A nanobody against a Flavobacteriales formyl transferase domain protein

A tryptophan lay on a strand of the target, a formyl transferase domain protein from Flavobacteriales, offering a broad aromatic surface with an aspartate just before it and a phenylalanine shortly after. Every structure and binding effect described here was inferred by computation, and none was observed in an experiment.

Target sequence: MTIHLIAHSFDYIGKRTRYIPRLGWLGYHPSLLPRHRGRSAIEWAIKMHDAITGGTVFWLNAGIDRGDIAYQDWCFIPPEYYLNPKERATDLWRDELLPMGLKLFETAFKDILNGVIKRTPQDKRFSTFEPDTNVKDIYKPDLLMLEQFAGEST

Starting nanobody sequence: QVQLQESGGGLVQAGGSLRLSCTVSGRTDNIDGMGWFRQAAGKGREFVAAMKLSDGRTYHTDSVKGRFTISKDSAKNTMYLQMNSLKPEDTAVYYCAHFDRGVDTPVLVFYINWGQGTQVTVSS

A model of the two together, with the target as the first chain:
Amino acid sequence: MTIHLIAHSFDYIGKRTRYIPRLGWLGYHPSLLPRHRGRSAIEWAIKMHDAITGGTVFWLNAGIDRGDIAYQDWCFIPPEYYLNPKERATDLWRDELLPMGLKLFETAFKDILNGVIKRTPQDKRFSTFEPDTNVKDIYKPDLLMLEQFAGEST
Amino acid sequence: QVQLQESGGGLVQAGGSLRLSCTVSGRTDNIDGMGWFRQAAGKGREFVAAMKLSDGRTYHTDSVKGRFTISKDSAKNTMYLQMNSLKPEDTAVYYCAHFDRGVDTPVLVFYINWGQGTQVTVSS
Repeated sequence: MTIHLIAHSFDYIGKRTRYIPRLGWLGYHPSLLPRHRGRSAIEWAIKMHDAITGGTVFWLNAGIDRGDIAYQDWCFIPPEYYLNPKERATDLWRDELLPMGLKLFETAFKDILNGVIKRTPQDKRFSTFEPDTNVKDIYKPDLLMLEQFAGEST
Repeated sequence: QVQLQESGGGLVQAGGSLRLSCTVSGRTDNIDGMGWFRQAAGKGREFVAAMKLSDGRTYHTDSVKGRFTISKDSAKNTMYLQMNSLKPEDTAVYYCAHFDRGVDTPVLVFYINWGQGTQVTVSS
């Protein structure tokens, strides 16, 4: 049995990466999937004033960022980032989401070797897909509120 | 179940200091983050500061950077917010909150649970 995690992990940690073994292909997406599927996910999390964002290692399939989740982690979005979403998305990638992805793939490799890697279906109720921010017609979609990623007690 | 108890609020003169405490009890093994939010009269609840427990990183909103420091006493399951150089604009009800990771799943299922809040009033 031969298991291959990533062909070009460091060059593509912020992009989907395929792994060809009997287990399937793993990719990394810089959002809390199913929220913010598609391009410019970091910038959209900032534009939508999300309090948190994160990264998702997921099993690739035919859909855009729709495969089962293997791992997630999260970070805060500093509220001052809301003033400059495009510039601050680059900062958030460099300072939080890229290093996060590297750690998540290290965990995935260990779990594959131990035979315990997971597949958790995405909850479609929380799925969002925003257009590329390079498109002139910026659409403000129905967004998941922060509370949809965390419980609220009364 | 997780229970939060805030303390340390009160009336203080501008330029003064207060230290807020948040003690966590109950099942704490799934808590992945803790933080402080505040709500001034007639306004929404806003983020102040937080800590990610897995790596100890802290986050502060710009209006409090350099004045407020979040810290944790692991032995007592207590989070603190040290508030220095207080301004009248800091007047608000301060809420402790926690963020939980779901049990036995790689998917983050966050709960934001709030305490009852503690009033901080800064007079000029």

Residues are numbered sequentially along each chain, not by an antibody scheme, and all mutations were in the nanobody. In the starting model, its Asp32 in CDR1, Lys52 in CDR2, and Leu108 and Phe110 in CDR3 surrounded that tryptophan, Trp74. Its Ala50, Tyr59 and Phe99 met the target's Phe76. Each design was made from the best one so far, the incumbent, and compared with it.

The first design carried D32Y, and of the two, incumbent and variant, neither was predicted to be the better binder. Asp32 had rested against the target's Trp74, and tyrosine did the same, while the pose shifted and the nanobody's Ile112 left the target's Ala150. The added ring brought no evident net benefit, and the mutation was not kept.

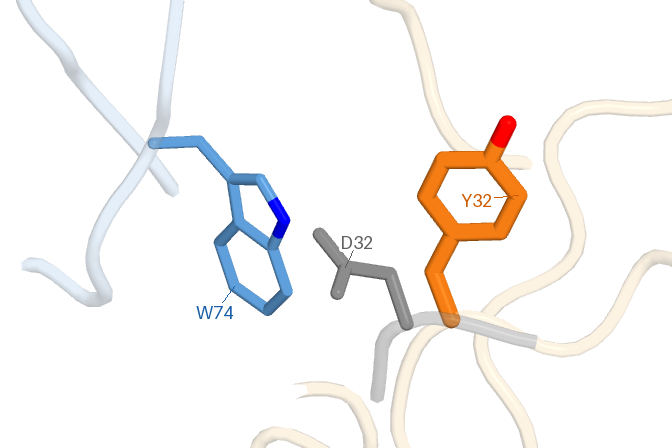
D32Y beside Trp74, with the old side chain in gray, the new one in orange and the target's residues in blue. These views use one predicted model apiece and draw its polar contacts as dashes; a bond that most other predictions lack is treated as absent in the text.

Y111E, set against the incumbent, came out about equal in predicted binding. Tyr111 in CDR3 had lain against the target's Gly151, whereas glutamate found no lasting partner. That contact appeared to be worth little, and the incumbent stayed.

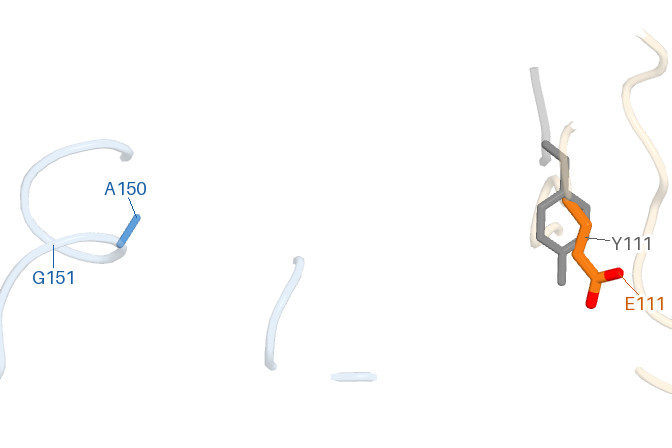
Y111E with the target's Ala150 and Gly151.

The R101Q mutation reduced predicted affinity for the target. Arg101 in CDR3 had formed a salt bridge with the target's Asp73 and a hydrogen bond to the backbone of its Gln72. Glutamine can donate hydrogen bonds but has no charge, so the missing salt bridge was a plausible cause, although the variant could not be placed reliably enough to tell.

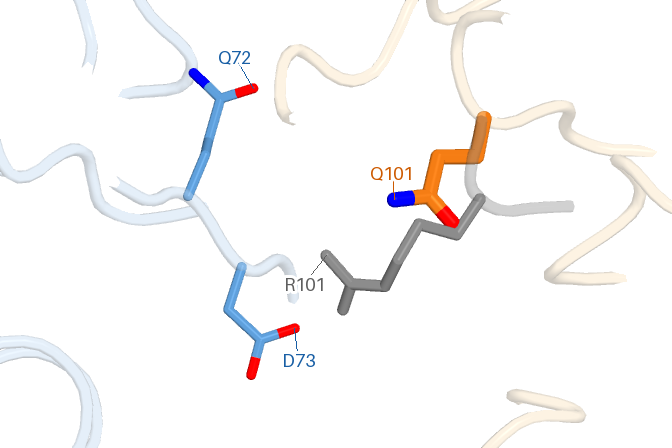
R101Q with the target's Gln72 and Asp73.

Between K52H+R57H and the incumbent, the better predicted binder was the incumbent, by far. In CDR2, Lys52 had paired with the target's Asp73, lain against Trp74 and hydrogen bonded to its backbone, while Arg57 had paired with the target's Glu96. The variant had no dependable pose. Histidine is shorter and mostly uncharged at neutral pH, so it probably sustained neither salt bridge, but the cost could not be divided between the mutations.

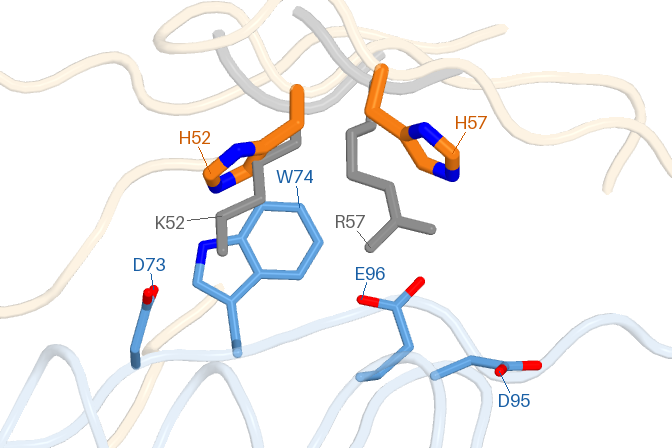
K52H+R57H laid onto the incumbent's pose, with the target's Asp73, Trp74, Asp95 and Glu96.

For G33E, the comparison with the incumbent returned far weaker predicted binding. Gly33 in CDR1 had only grazed the target's Trp74, and the variant's position on the target was uncertain. Glycine can matter for the space it leaves, and a long, charged side chain probably could not be accommodated so near the aromatic surface.

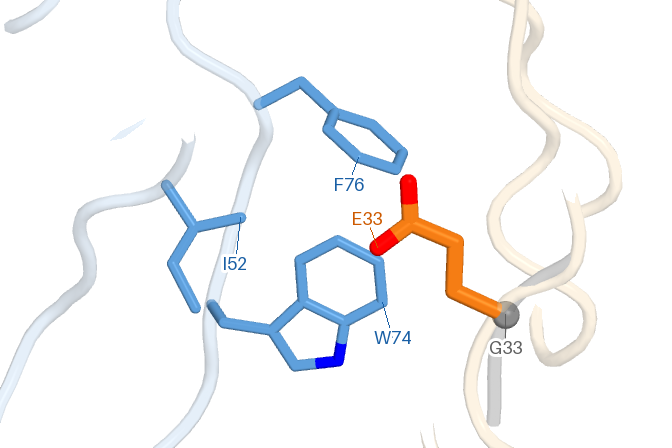
G33E laid onto the incumbent's pose, with the target's Ile52, Trp74 and Phe76.

The I112M mutation was about neutral for predicted affinity. Ile112 in CDR3 had leaned on the target's Leu146 and Ala150. The more flexible methionine merely brushed Ala150, while the nanobody's Pro106 gained contact with the target's Ile69. Either these changes offset each other or they counted for little, and isoleucine was retained.

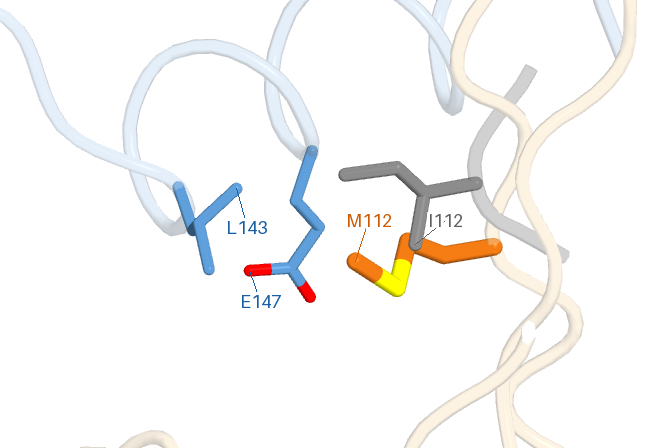
I112M with the target's Leu143 and Glu147, the old binder laid onto the new pose.

Of K52E+F110S and the incumbent, the incumbent was expected to bind far better. No trustworthy pose emerged for the variant. Glutamate put a negative charge where Lys52 had paired with the target's Asp73, and serine removed the ring with which Phe110 had covered the target's Ile52 and Trp74. Charge repulsion, lost hydrophobic contact or both could have been responsible.

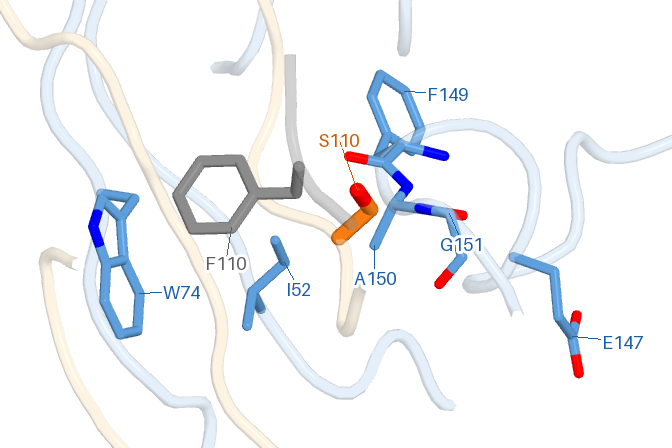
F110S laid onto the incumbent's pose, with target residues including Ile52 and Trp74.

V107Y, compared with the incumbent, gave much the same predicted binding. Val107 in CDR3 had touched the target's Ile69 and Thr120. Tyrosine kept these partners and reached the target's Asp123, hydrogen bonding to its backbone, but the pose shifted and the nanobody's Ile112 lost the target's Ala150. More contact at one position did not amount to a better design, and the incumbent stayed.

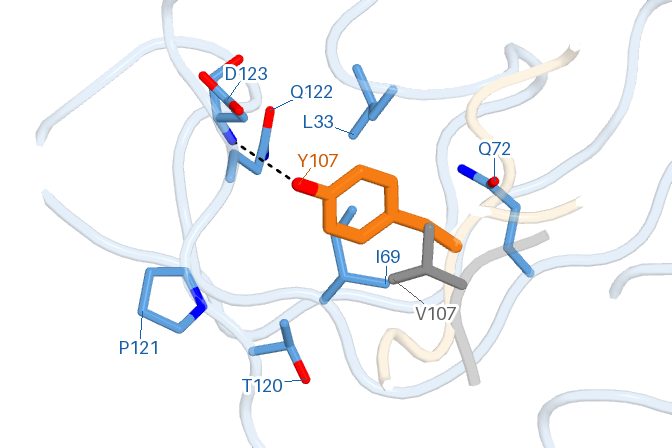
V107Y with target residues including Ile69, Thr120 and Asp123.

The Y111N mutation left predicted affinity essentially unchanged and was not kept. Like glutamate before it, asparagine gave up the contact with the target's Gly151. The pose moved, parting the nanobody's Lys65 from the target's Glu80 and its Ile112 from the target's Ala150, which suggested that this framework salt bridge was also dispensable.

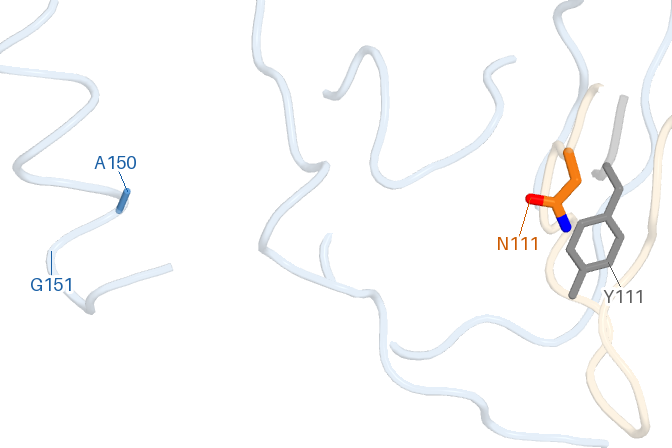
Y111N with the target's Ala150 and Gly151.

Between P106L+L108Y and the incumbent, neither was the clearly better predicted binder. Pro106 had sat against the target's Ala70, Lys118 and Thr120 and shared a backbone hydrogen bond with its Gln72, whereas leucine only skimmed Thr120 and Pro121. Leu108 had spanned the target's Gln72, Asp73 and Trp74, whereas tyrosine met only Gln72 and lacked the backbone hydrogen bond Leu108 had made to it. The nanobody's Lys65 and Ile112 lost contacts too. These losses did not explain the even outcome, and the incumbent remained.

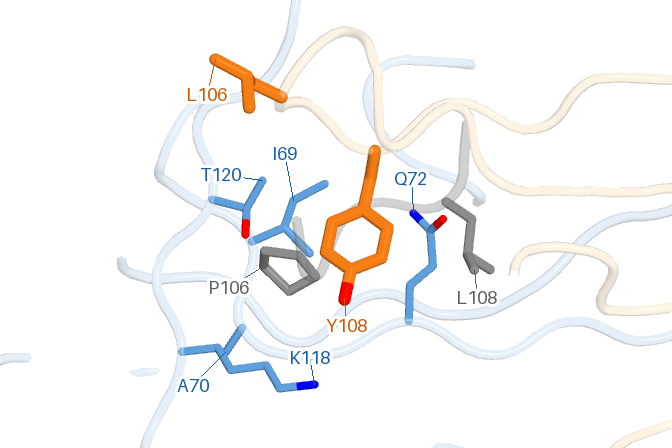
P106L+L108Y with the target's Ile69, Ala70, Gln72, Lys118 and Thr120, the old binder laid onto the new pose.

G33E+L108V, set against the incumbent, came out far worse in predicted binding. The variant could not be positioned with confidence. Valine shortened a side chain that had reached the target's Trp74, but G33E alone had already caused a large loss, so little could be learned about valine here.

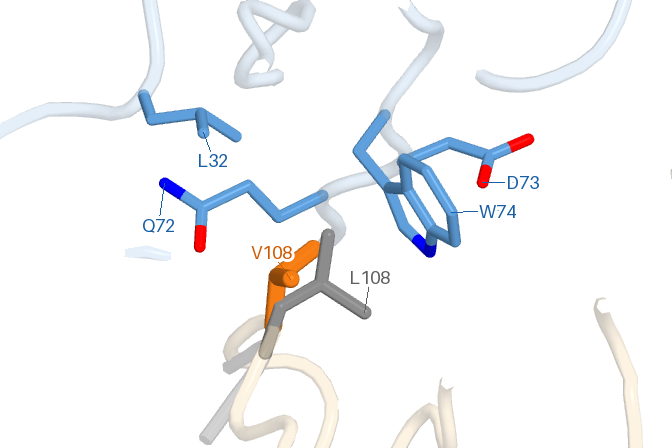
L108V with the target's Leu32, Gln72, Asp73 and Trp74.

The T105D mutation lowered predicted affinity. Thr105 in CDR3 had made only glancing contact with the target's Lys118 and Thr120, and the variant's pose was unresolved. A nearby lysine might have been expected to welcome aspartate, so the contacts offered no explanation.

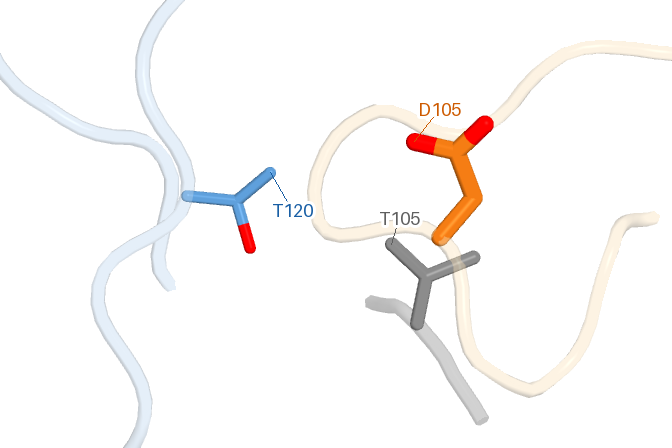
T105D laid onto the incumbent's pose, with the target's Thr120.

Of the L108I variant and the incumbent, still the starting nanobody, the better predicted binder was the variant. Isoleucine kept the backbone hydrogen bond to the target's Gln72 and the packing against Gln72 and Trp74, and in a shifted pose it met the target's Leu32 in place of Asp73. The nanobody's Ile112 again left the target's Ala150. Branching closer to the backbone may have fitted this hydrophobic patch better, and L108I was carried forward.

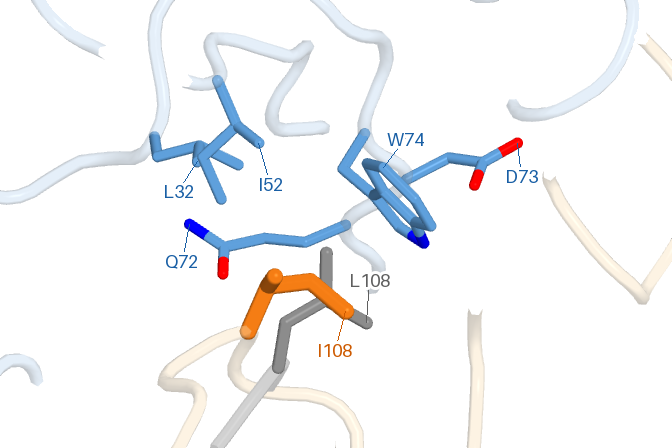
L108I with the target's Leu32, Ile52, Gln72, Asp73 and Trp74.

For K52W+I108F, comparison with the new incumbent returned far weaker predicted binding, with no reliable pose. Tryptophan could not replace the salt bridge from Lys52 to the target's Asp73, and phenylalanine may have fitted poorly beside the target's Leu32 and Trp74. Since an aromatic residue at 108 had been tolerated alongside P106L, suspicion fell more on the loss of lysine, though neither mutation was isolated.

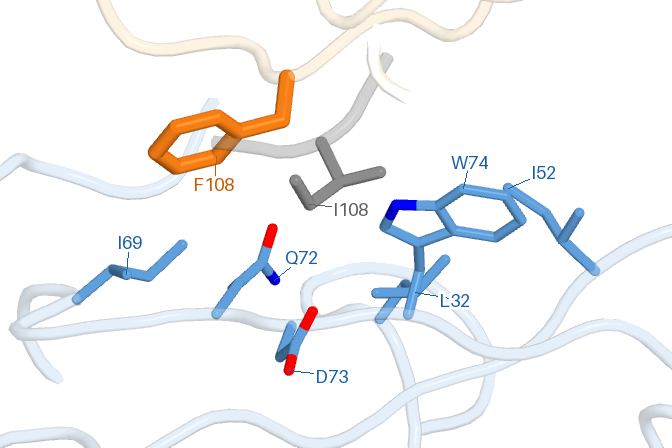
I108F laid onto the incumbent's pose, with target residues including Leu32, Gln72 and Trp74.

The V107P mutation enhanced predicted affinity. In the incumbent, Val107 had touched the target's Thr120. Proline instead settled against the target's Pro34 and Phe126, while the nanobody's neighboring Pro106 gained the target's Ile69 and Thr120. Unlike the tyrosine tried earlier, proline restricts the backbone, and it may have held CDR3 in a shape suited to these nonpolar rings. V107P joined L108I in the incumbent.

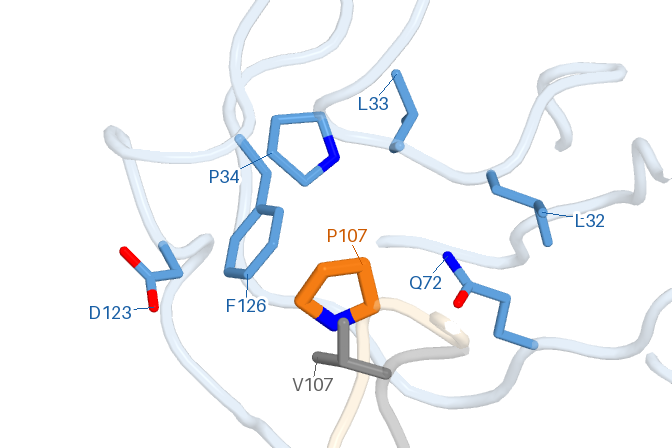
V107P with target residues including Pro34 and Phe126, the old binder laid onto the new pose.

Between D32E+F99Y and the incumbent, the variant was expected to bind better. By this stage Asp32 both touched and hydrogen bonded to the target's Trp74, and glutamate did likewise. Tyr99 lay against the target's Phe76 as Phe99 had. A longer reach or an added hydroxyl may have refined the fit, but the unchanged contacts neither explained the gain nor assigned it to one mutation. Both were carried forward.

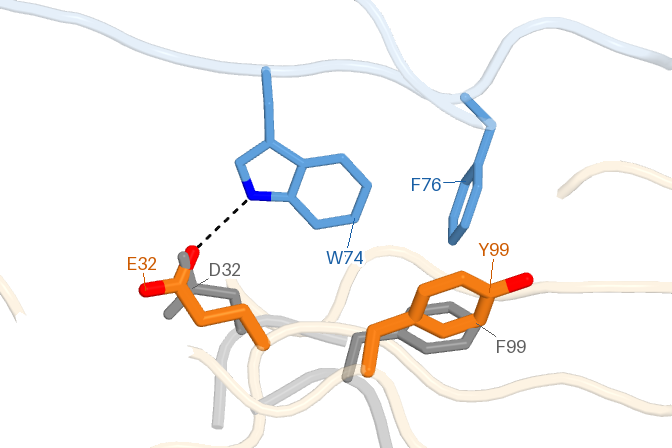
D32E+F99Y with the target's Trp74 and Phe76.

Y111E, tried again on this incumbent, came out about equivalent in predicted binding. Neither tyrosine nor glutamate held a steady contact with the target, consistent with the earlier indifference of this position, and tyrosine stayed.

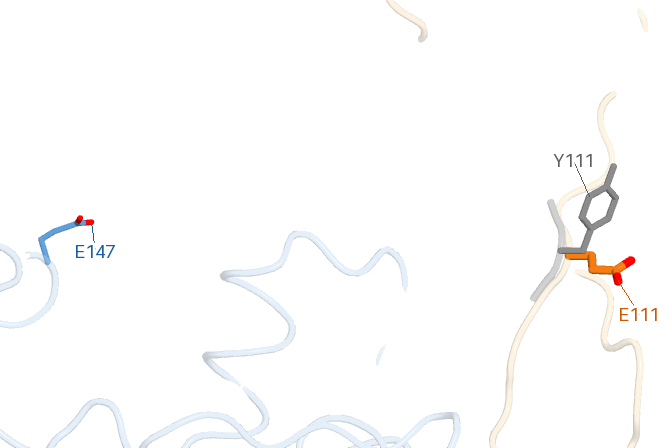
Y111E with the target's Glu147.

The best design overall carried D32E+F99Y+V107P+L108I. It was predicted to bind far better than the starting nanobody, and its interface was modelled with confidence.

Final nanobody sequence: QVQLQESGGGLVQAGGSLRLSCTVSGRTDNIEGMGWFRQAAGKGREFVAAMKLSDGRTYHTDSVKGRFTISKDSAKNTMYLQMNSLKPEDTAVYYCAHYDRGVDTPPIVFYINWGQGTQVTVSS

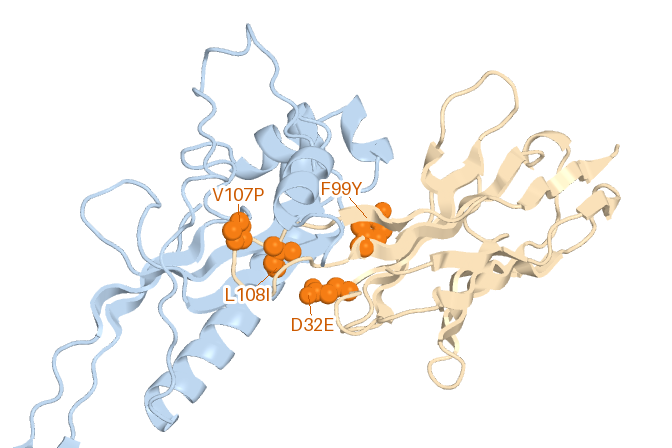
The whole final complex, with the target in pale blue, the nanobody in pale orange and the side chains that differ from the start as orange spheres.

The predictions favored a binder that enclosed the target's Trp74, with hydrophobic Ile108 and Phe110 and hydrogen bonding Glu32 and Lys52, and that covered the target's Phe76 with small Ala50 and aromatic Tyr59 and Tyr99. They favored long, positive side chains at binder positions 52 and 57, facing the target's Asp73 and Glu96. The gains traceable to single mutations came from compact nonpolar residues in CDR3: isoleucine at 108 against the target's Leu32, and proline at 107 against its Pro34 and Phe126.

The changes to avoid in the binder were glutamate in place of Gly33, aspartate at 105 and glutamine at 101, although Arg101 no longer figured in the final interface. Every design that replaced Lys52 was predicted to bind far worse, always with a second mutation present. Positions 111 and 112 tolerated the replacements tried and offered no predicted gain.